Student: The target is the bacterial UPF0102 protein NPH_4353: MTRERLELGKQGEALAFEEITRLGYKNIVKNYRCRLGEVDLVARDGDVLVFIEIKTRKGRSTGFAKEAVNLRKQKQLSKVALNYMKQNNCNDVSARFDVVAVSMERGHPRIEVIKNAFELAYG

The starting design is an 82-residue minibinder: MNFKKELKKILRSSFEKSEGPYYFPKLKEDEDGEKHLKLLIVTNIKDKKKREKKTKIIQKKLKNLLKKYGVEKLFLRMVAFQ

Modelled complex:
């Protein structure tokens, strides 16, 4: 990973955190990791537990938010989400997966939150 | 009371705490305005026959709610923790 890509990723994570905070997401956990993988953010949107993938790139934002998280990543995130829920006894809550798409166009960030970006890929 | 709250209430009444259910609902509306509910439930119930019986019970319990909110189709799947 290049220094430039690492710095872009950190910038994207900070902007994503700020944006979901602005939208009223609460109880934000950063960089949850377990043996099965990691998830960028875990949060609450009202009564819903949300597992969040952050996508970041330089360039135009057109079409970026519509690019799907690939199935392998969906399966990984699904396993991590269930591990989180079991470890934290998250019964009686509904859960979902969101994507935060961050693009840096000429130094100006464009941020889009896609709620329910993909379904649980488990079993 | 809205659809999400009513759905949660029915699901809560359908499981014991030890059954540890986790819910992944997704309500979708197609371009014709037809609503579909996809509902994945992950549970501690290891017995496949017990999960199948519970699935049928939940489908029956949801019938009136789905009709009330114009939800045309239900895709309900229940799986066990591995």
């Amino acid at each position: 990973m290049t220094r430039e890509r690492l710095e872009l990723g950190k910038q994207g994570e900070a902007l994503a955190f700020e944006e979901i905070t602005r939208l009223g997401y609460k109880n934000i956990v950063k960089n949850y990791r377990c043996r099965l993988g990691e998830v960028d953010l875990v949060a609450r949107d009202g009564d819903v537990l949300v597992f969040i993938e952050i996508k970041t790139r330089k360039g135009r934002s057109t079409g970026f938010a519509k690019e799907a998280v690939n199935l392998r990543k969906q399966k990984q995130l699904s396993k991590v989400a269930l591990n989180y829920m079991k470890q934290n006894n998250c019964n009686d809550v509904s859960a979902r997966f969101d994507v935060v798409a961050v693009s840096m166009e000429r130094g100006h960030p464009r941020i889009e939150v896609i709620k329910n970006a993909f379904e649980l890929a488990y079993g | 009371m809205n659809f999400k709250k009513e759905l949660k209430k029915i699901l809560r009444s359908s499981f014991e705490k030890s059954e540890g259910p986790y819910y992944f609902p997704k309500l979708k509306e197609d371009e014709d305005g037809e609503k579909h509910l996809k509902l994945l439930i992950v549970t501690n119930i290891k017995d496949k026959k017990k999960r199948e019986k519970k699935t049928k019970i939940i489908q029956k319990k949801l019938k009136n709610l789905l009709k009330k909110y114009g939800v045309e189709k239900l895709f309900l799947r229940m799986v066990a923790f591995q």

Where do they meet?

Tutor: The binder's first strand pairs with the target backbone at Ala95. Nearby, the target offers a hydrophobic patch of Leu82, Met85, Phe97, Leu120 and Tyr122, along with polar residues such as Asp92, Asn116 and Glu119. All structures and binding effects here are inferred by computation, not observed.

Student: What does Y23F do to the starting design?

Tutor: Predicted affinity falls sharply. The binder's Tyr23, in the first strand, makes the backbone hydrogen bond to target Ala95, and the mutant cannot be placed reliably. Only a side-chain hydroxyl is removed, so that contact doesn't explain the loss.

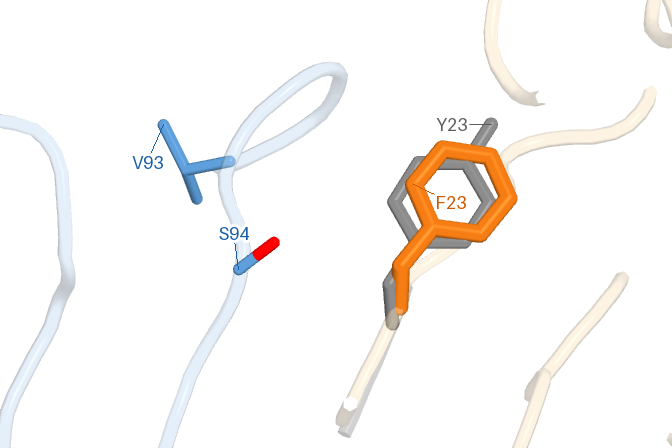
Y23F on the earlier pose beside target Val93 and Ser94, with the old side chain gray, the new one orange and target residues blue. Only one of the repeated predictions is pictured each time, with dashes for its possible hydrogen bonds; the discussion ignores those that don't recur across predictions.

Student: What about Y22V+F24Y+R77K?

Tutor: It is a much poorer predicted binder, with no dependable placement. Originally, the binder's Tyr22 touches target Met85, Cys90 and Asn91, its Phe24 sits in the hydrophobic patch, and its third-strand Arg77 hydrogen-bonds to the backbone of target Tyr122. Burying a hydroxyl at position 24 may be costly, but no mutation is isolated.

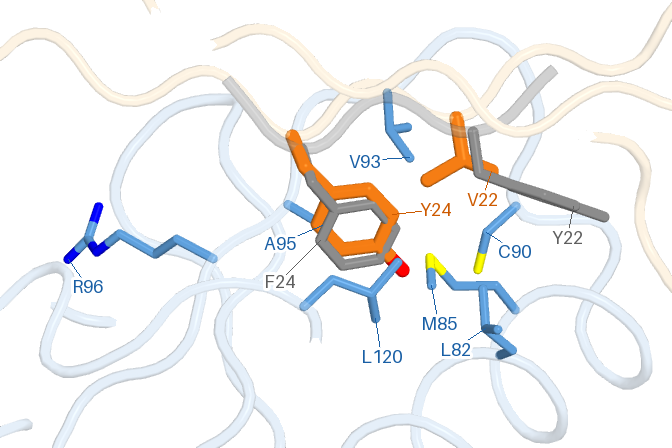
F24Y and Y22V near target Leu82, Met85, Cys90, Ala95 and Leu120.

Student: How does P21Q fare?

Tutor: It is expected to hurt. Pro21, in a binder loop, only grazes target Asn91 and Asp92. Glutamine finds no lasting contact and the binder sits differently, so proline's rigidity may help position the adjoining strand.

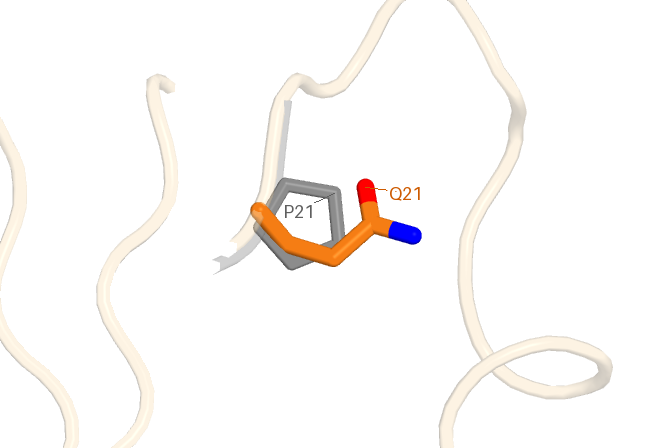
P21Q, with the old binder overlaid on the new pose and no target residue close enough to draw.

Student: And Y22Q?

Tutor: The modelled interface deteriorates. The binder shifts, and its residue 22 leaves target Met85, Cys90 and Asn91 for Tyr122. A flexible amide probably replaces an aromatic ring poorly against those sulfur-containing side chains.

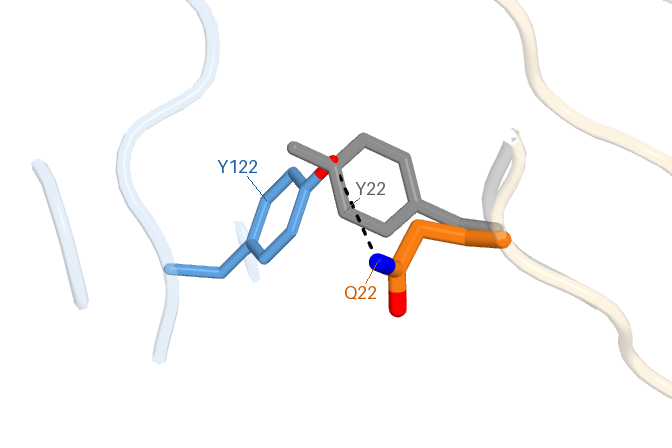
Y22Q and target Tyr122, with the old binder overlaid on the new pose.

Student: What happens with R12Y+G20N+Y22G?

Tutor: This is computed to be strongly unfavorable, and no convincing complex emerges. Beforehand, Arg12 in the binder's first helix rests against target Asp92, while its loop residue Gly20 brushes target Asn91. Losing the binder's Tyr22 ring could matter, though the effects can't be separated.

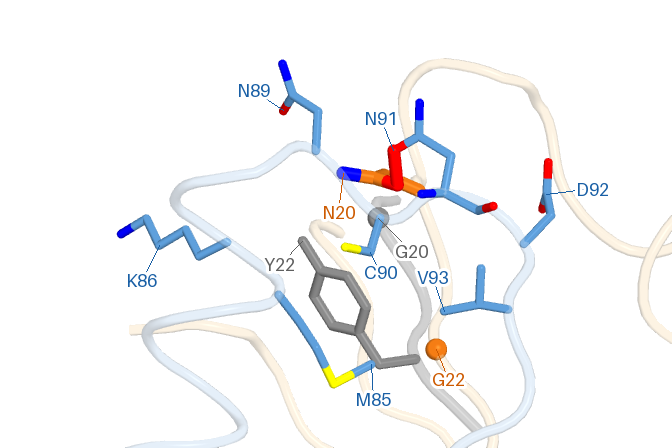
Y22G and G20N near target Met85, Cys90, Asn91 and Asp92.

Student: What does K38R do?

Tutor: Predicted affinity rises, making this the best design so far. In the binder's second strand, both lysine and arginine form a salt bridge with target Glu119. Arginine's broad guanidinium group may meet the carboxylate better. The gain comes although binder Leu40 loses contact with target Leu120.

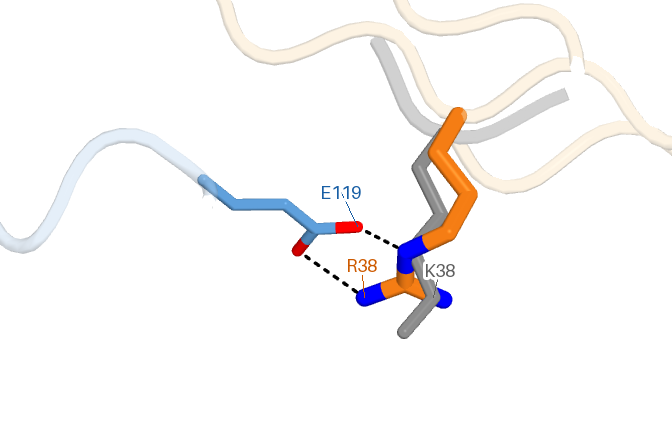
K38R beside target Glu119.

Student: With Arg38 carried forward, how does R12Y+Y23I+P25M do?

Tutor: It is expected to hurt badly, and its position on the target is uncertain. Tyrosine cannot keep the salt bridge that binder Arg12 now makes with target Asp92. The mutant also alters first-strand residues 23 and 25, which meet target Ala95 and Ser94, so the cause stays open.

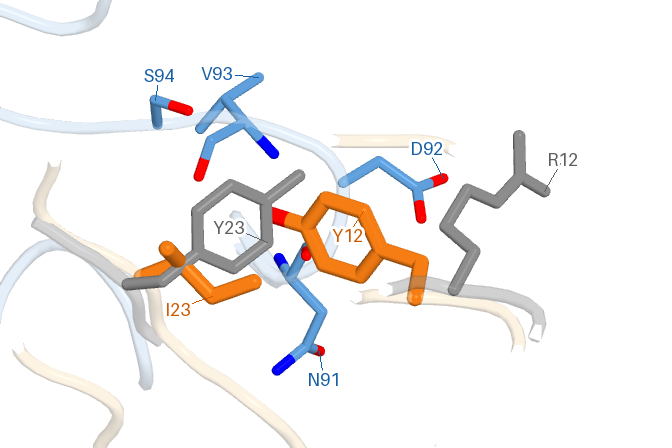
Y23I and R12Y on the earlier pose, near target Asn91, Asp92, Val93 and Ser94.

Student: And G20N alone?

Tutor: Predicted affinity drops steeply. The binder moves, and Asn20 loses even glycine's faint contact with target Asn91. Glycine allows backbone angles that other residues strain to reach, which this loop may need.

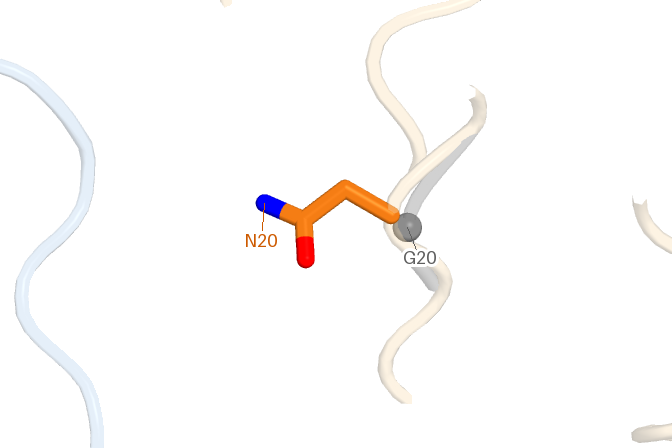
G20N, with the old binder overlaid on the new pose and no target residue within drawing range.

Student: What does Y23F do alongside Arg38?

Tutor: It again gives a far poorer predicted binder. The pose changes, and binder residue 23 loses its backbone bond to target Ala95 without settling elsewhere. Why the hydroxyl matters here remains unclear.

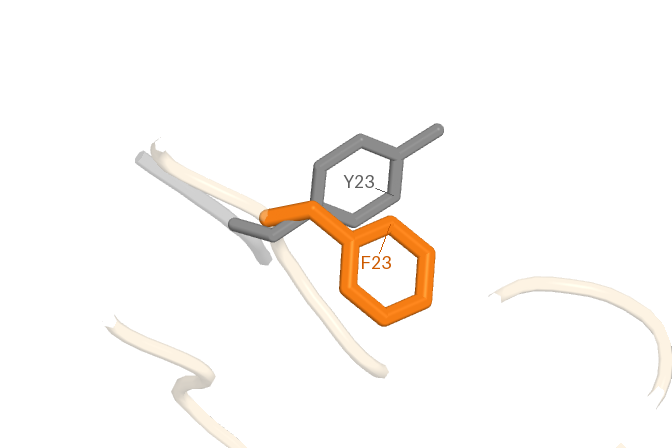
Y23F, with the old binder overlaid on the new pose and no target residue near enough to show.

Student: How about P25L+K26I?

Tutor: The modelled interface improves greatly, and this becomes the best design so far. In the binder's first strand, Leu25 lies against target Ser94, as proline did. Ile26 gives up lysine's hydrogen bond to the backbone of target Asn116 but touches both Asn116 and Glu119. Binder Leu40 also regains target Leu120, while binder Tyr22 loses a contact with target Leu82. Both mutations could steady the strand, since isoleucine favors that shape and leucine supplies the backbone NH that proline lacks.

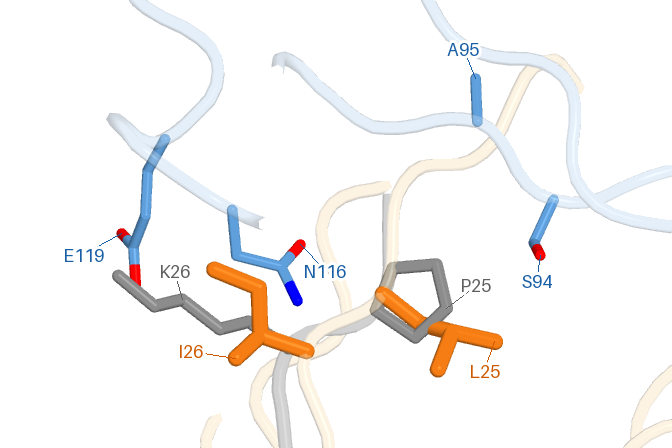
P25L and K26I with target Ser94, Ala95, Asn116 and Glu119.

Student: Building on that, what does F24M+R38K+F81S give?

Tutor: A large fall in predicted affinity, with no trustworthy pose. It takes the binder's Phe24 ring out of the hydrophobic patch, undoes the favorable Arg38, and removes the Phe81 ring that a binder loop lays against target Leu82 and Lys86. Any of these could contribute.

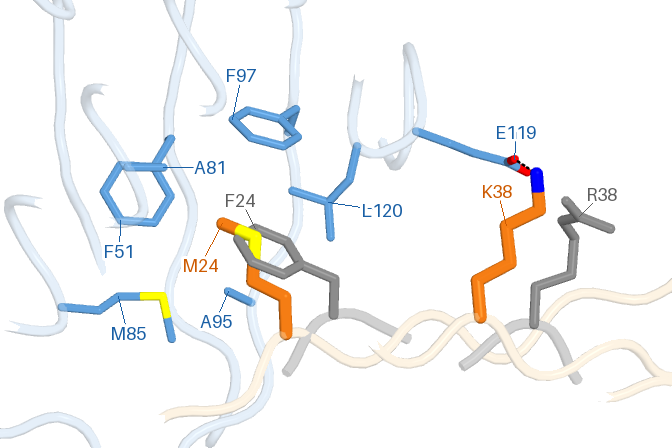
F24M and R38K near target Met85, Phe97, Glu119 and Leu120.

Student: And Y23N+Q82L?

Tutor: The pair is computed to be very unfavorable, leaving the binding mode unresolved. Binder Tyr23 had been lying against target Val93 and Ser94 while pairing with Ala95, and the binder's terminal Gln82 had a backbone hydrogen bond to target Tyr122. Asparagine's weak preference for strands is one possible cause.

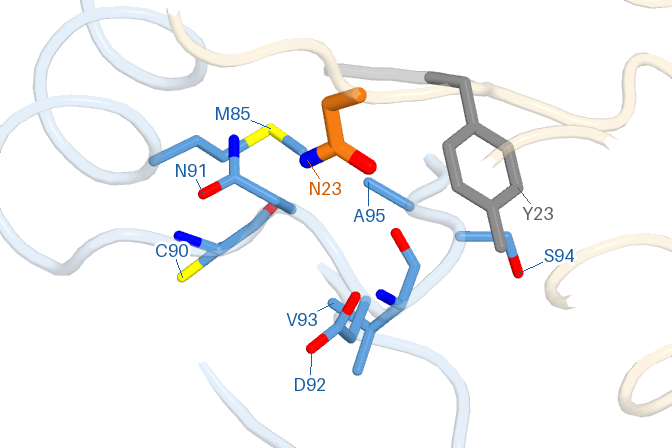
Y23N on the earlier pose, near target Val93, Ser94 and Ala95.

Student: What comes of G20T+V42L?

Tutor: The modelled interface deteriorates markedly. Binder Thr20 still only skims target Asn91. In the second strand, Leu42 keeps valine's contacts with target Leu82 and Tyr122 and adds Leu120, but binder Arg77 loses its hydrogen bond to target Tyr122. Leucine may crowd the patch, or the loop may miss its glycine.

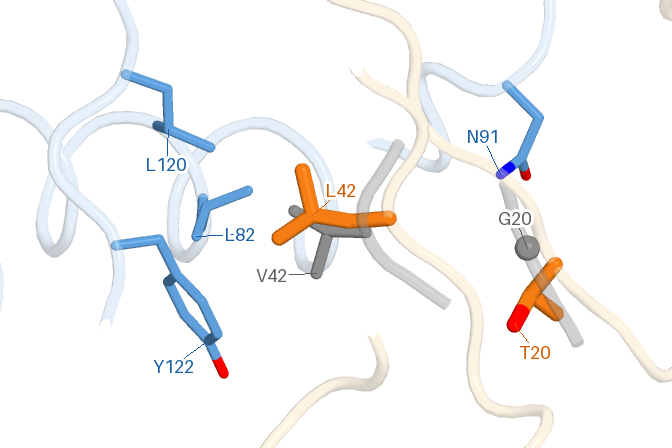
V42L and G20T with target Leu82, Asn91, Leu120 and Tyr122.

Student: How does Y23M+L25A compare?

Tutor: Predicted affinity is about unchanged, so neither mutation is kept. Binder Met23 holds on to target Val93 and Ala95 but not Ser94. Binder Ala25 trades leucine's contact with Ser94 for a backbone bond to Ala95. Backbone pairing may matter more here than side-chain size.

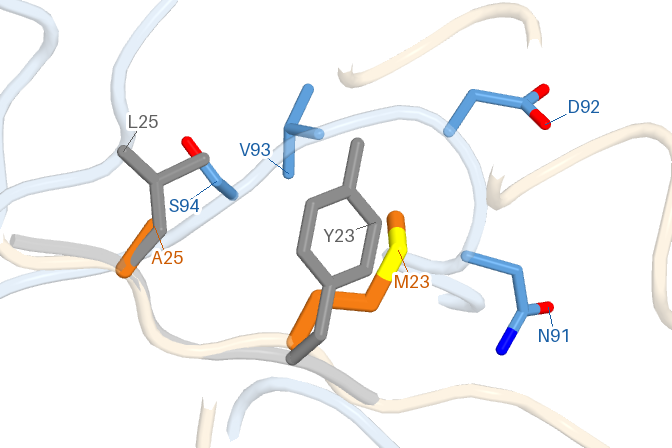
Y23M and L25A near target Asn91, Asp92, Val93 and Ser94.

Student: What about Y23F+L40P+N44Y?

Tutor: It is computed to be roughly neutral, and the best design so far stands. Binder Phe23 keeps target Ser94 and Ala95, Pro40 touches target Glu119 and Leu120 as leucine did, and binder loop residue 44 still hardly reaches target Lys86. Y23F is tolerated in this setting, perhaps because Leu25 and Ile26 secure the binder's strand, though the accompanying mutations could compensate.

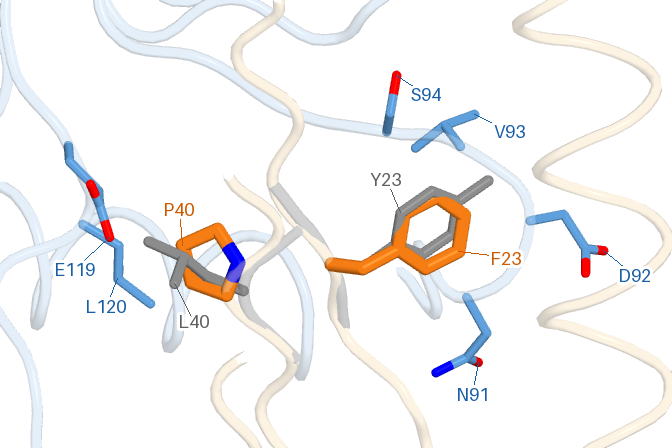
Y23F and L40P near target Val93, Ser94, Glu119 and Leu120.

Student: What does I26K do?

Tutor: It is expected to hurt considerably. Binder Lys26 touches target Asn116 but loses isoleucine's contact with Glu119. Since Leu25 stays, this isolates position 26. Isoleucine's packing or strand preference seems worth more than a positive charge, even near a glutamate.

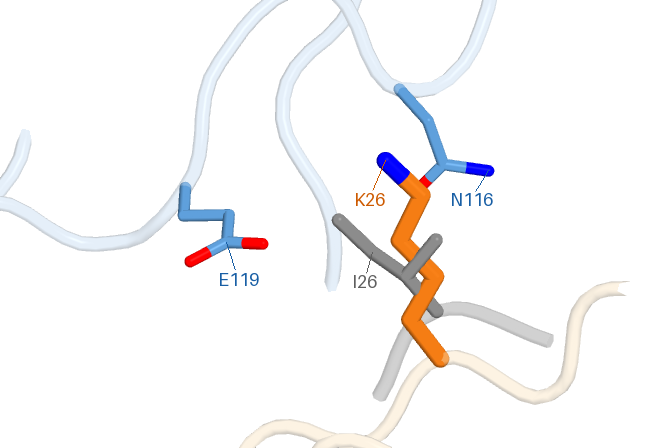
I26K beside target Asn116 and Glu119.

Student: And Y23I+L40H+F81M?

Tutor: This is a better predicted binder, and all three mutations are kept. Binder Ile23 retains target Ser94 and the Ala95 bond, while target Val93 now meets binder Lys8. The binder's His40 stays against target Leu120 and adds a hydrogen bond to Glu119, and its Met81 keeps target Leu82 but lets go of Lys86. The new hydrogen bond and a strand-favoring isoleucine are plausible reasons, but neither is isolated.

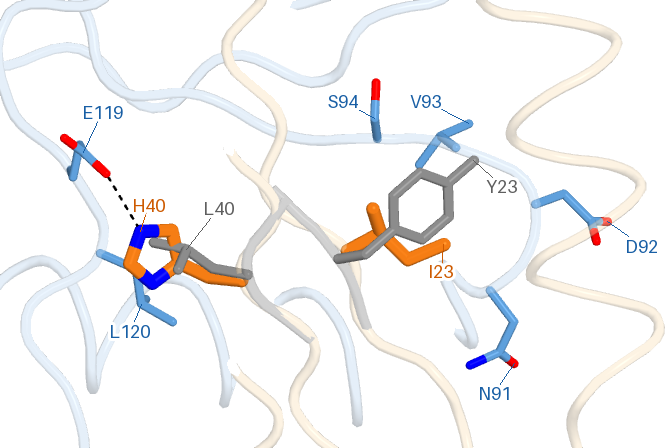
Y23I and L40H near target Val93, Ser94, Glu119 and Leu120.

Student: Which design is best overall?

Tutor: That one, a far better predicted binder than the start, with a confidently modelled interface. It carries Y23I+P25L+K26I+K38R+L40H+F81M: MNFKKELKKILRSSFEKSEGPYIFLILKEDEDGEKHLRLHIVTNIKDKKKREKKTKIIQKKLKNLLKKYGVEKLFLRMVAMQ

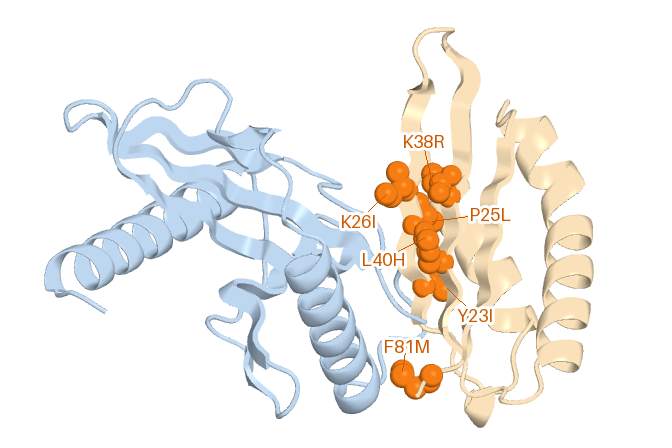
The final complex, with the target pale blue, the binder pale orange and side chains that differ from the start as orange spheres.

Student: So what does this target want from a binder?

Tutor: The predictions favor a strand paired with target Ala95, with hydrophobic side chains covering the neighboring patch. The binder's aromatic Tyr22 and Phe24 lie against target Leu82 and Met85, with Phe24 also reaching Phe97 and Leu120. The binder's Val42, Val79 and Met81 extend that cover across target Leu82 and Tyr122.

Around target Glu119, they favor isoleucine at binder position 26 and arginine at 38, each over lysine, and the best design adds a hydrogen-bonding histidine at 40. It also keeps binder Arg12 paired with target Asp92, and binder Arg77 and Gln82 bonded to target Tyr122. Binder positions 23 and 25 accept several nonpolar side chains in designs that carry Ile26.

The predictions argue against replacing the binder's Gly20 or Pro21, although they make little contact, and against glutamine at 22. Changing Phe24 or enlarging Val42 also looks risky, though that evidence comes only from combined mutations.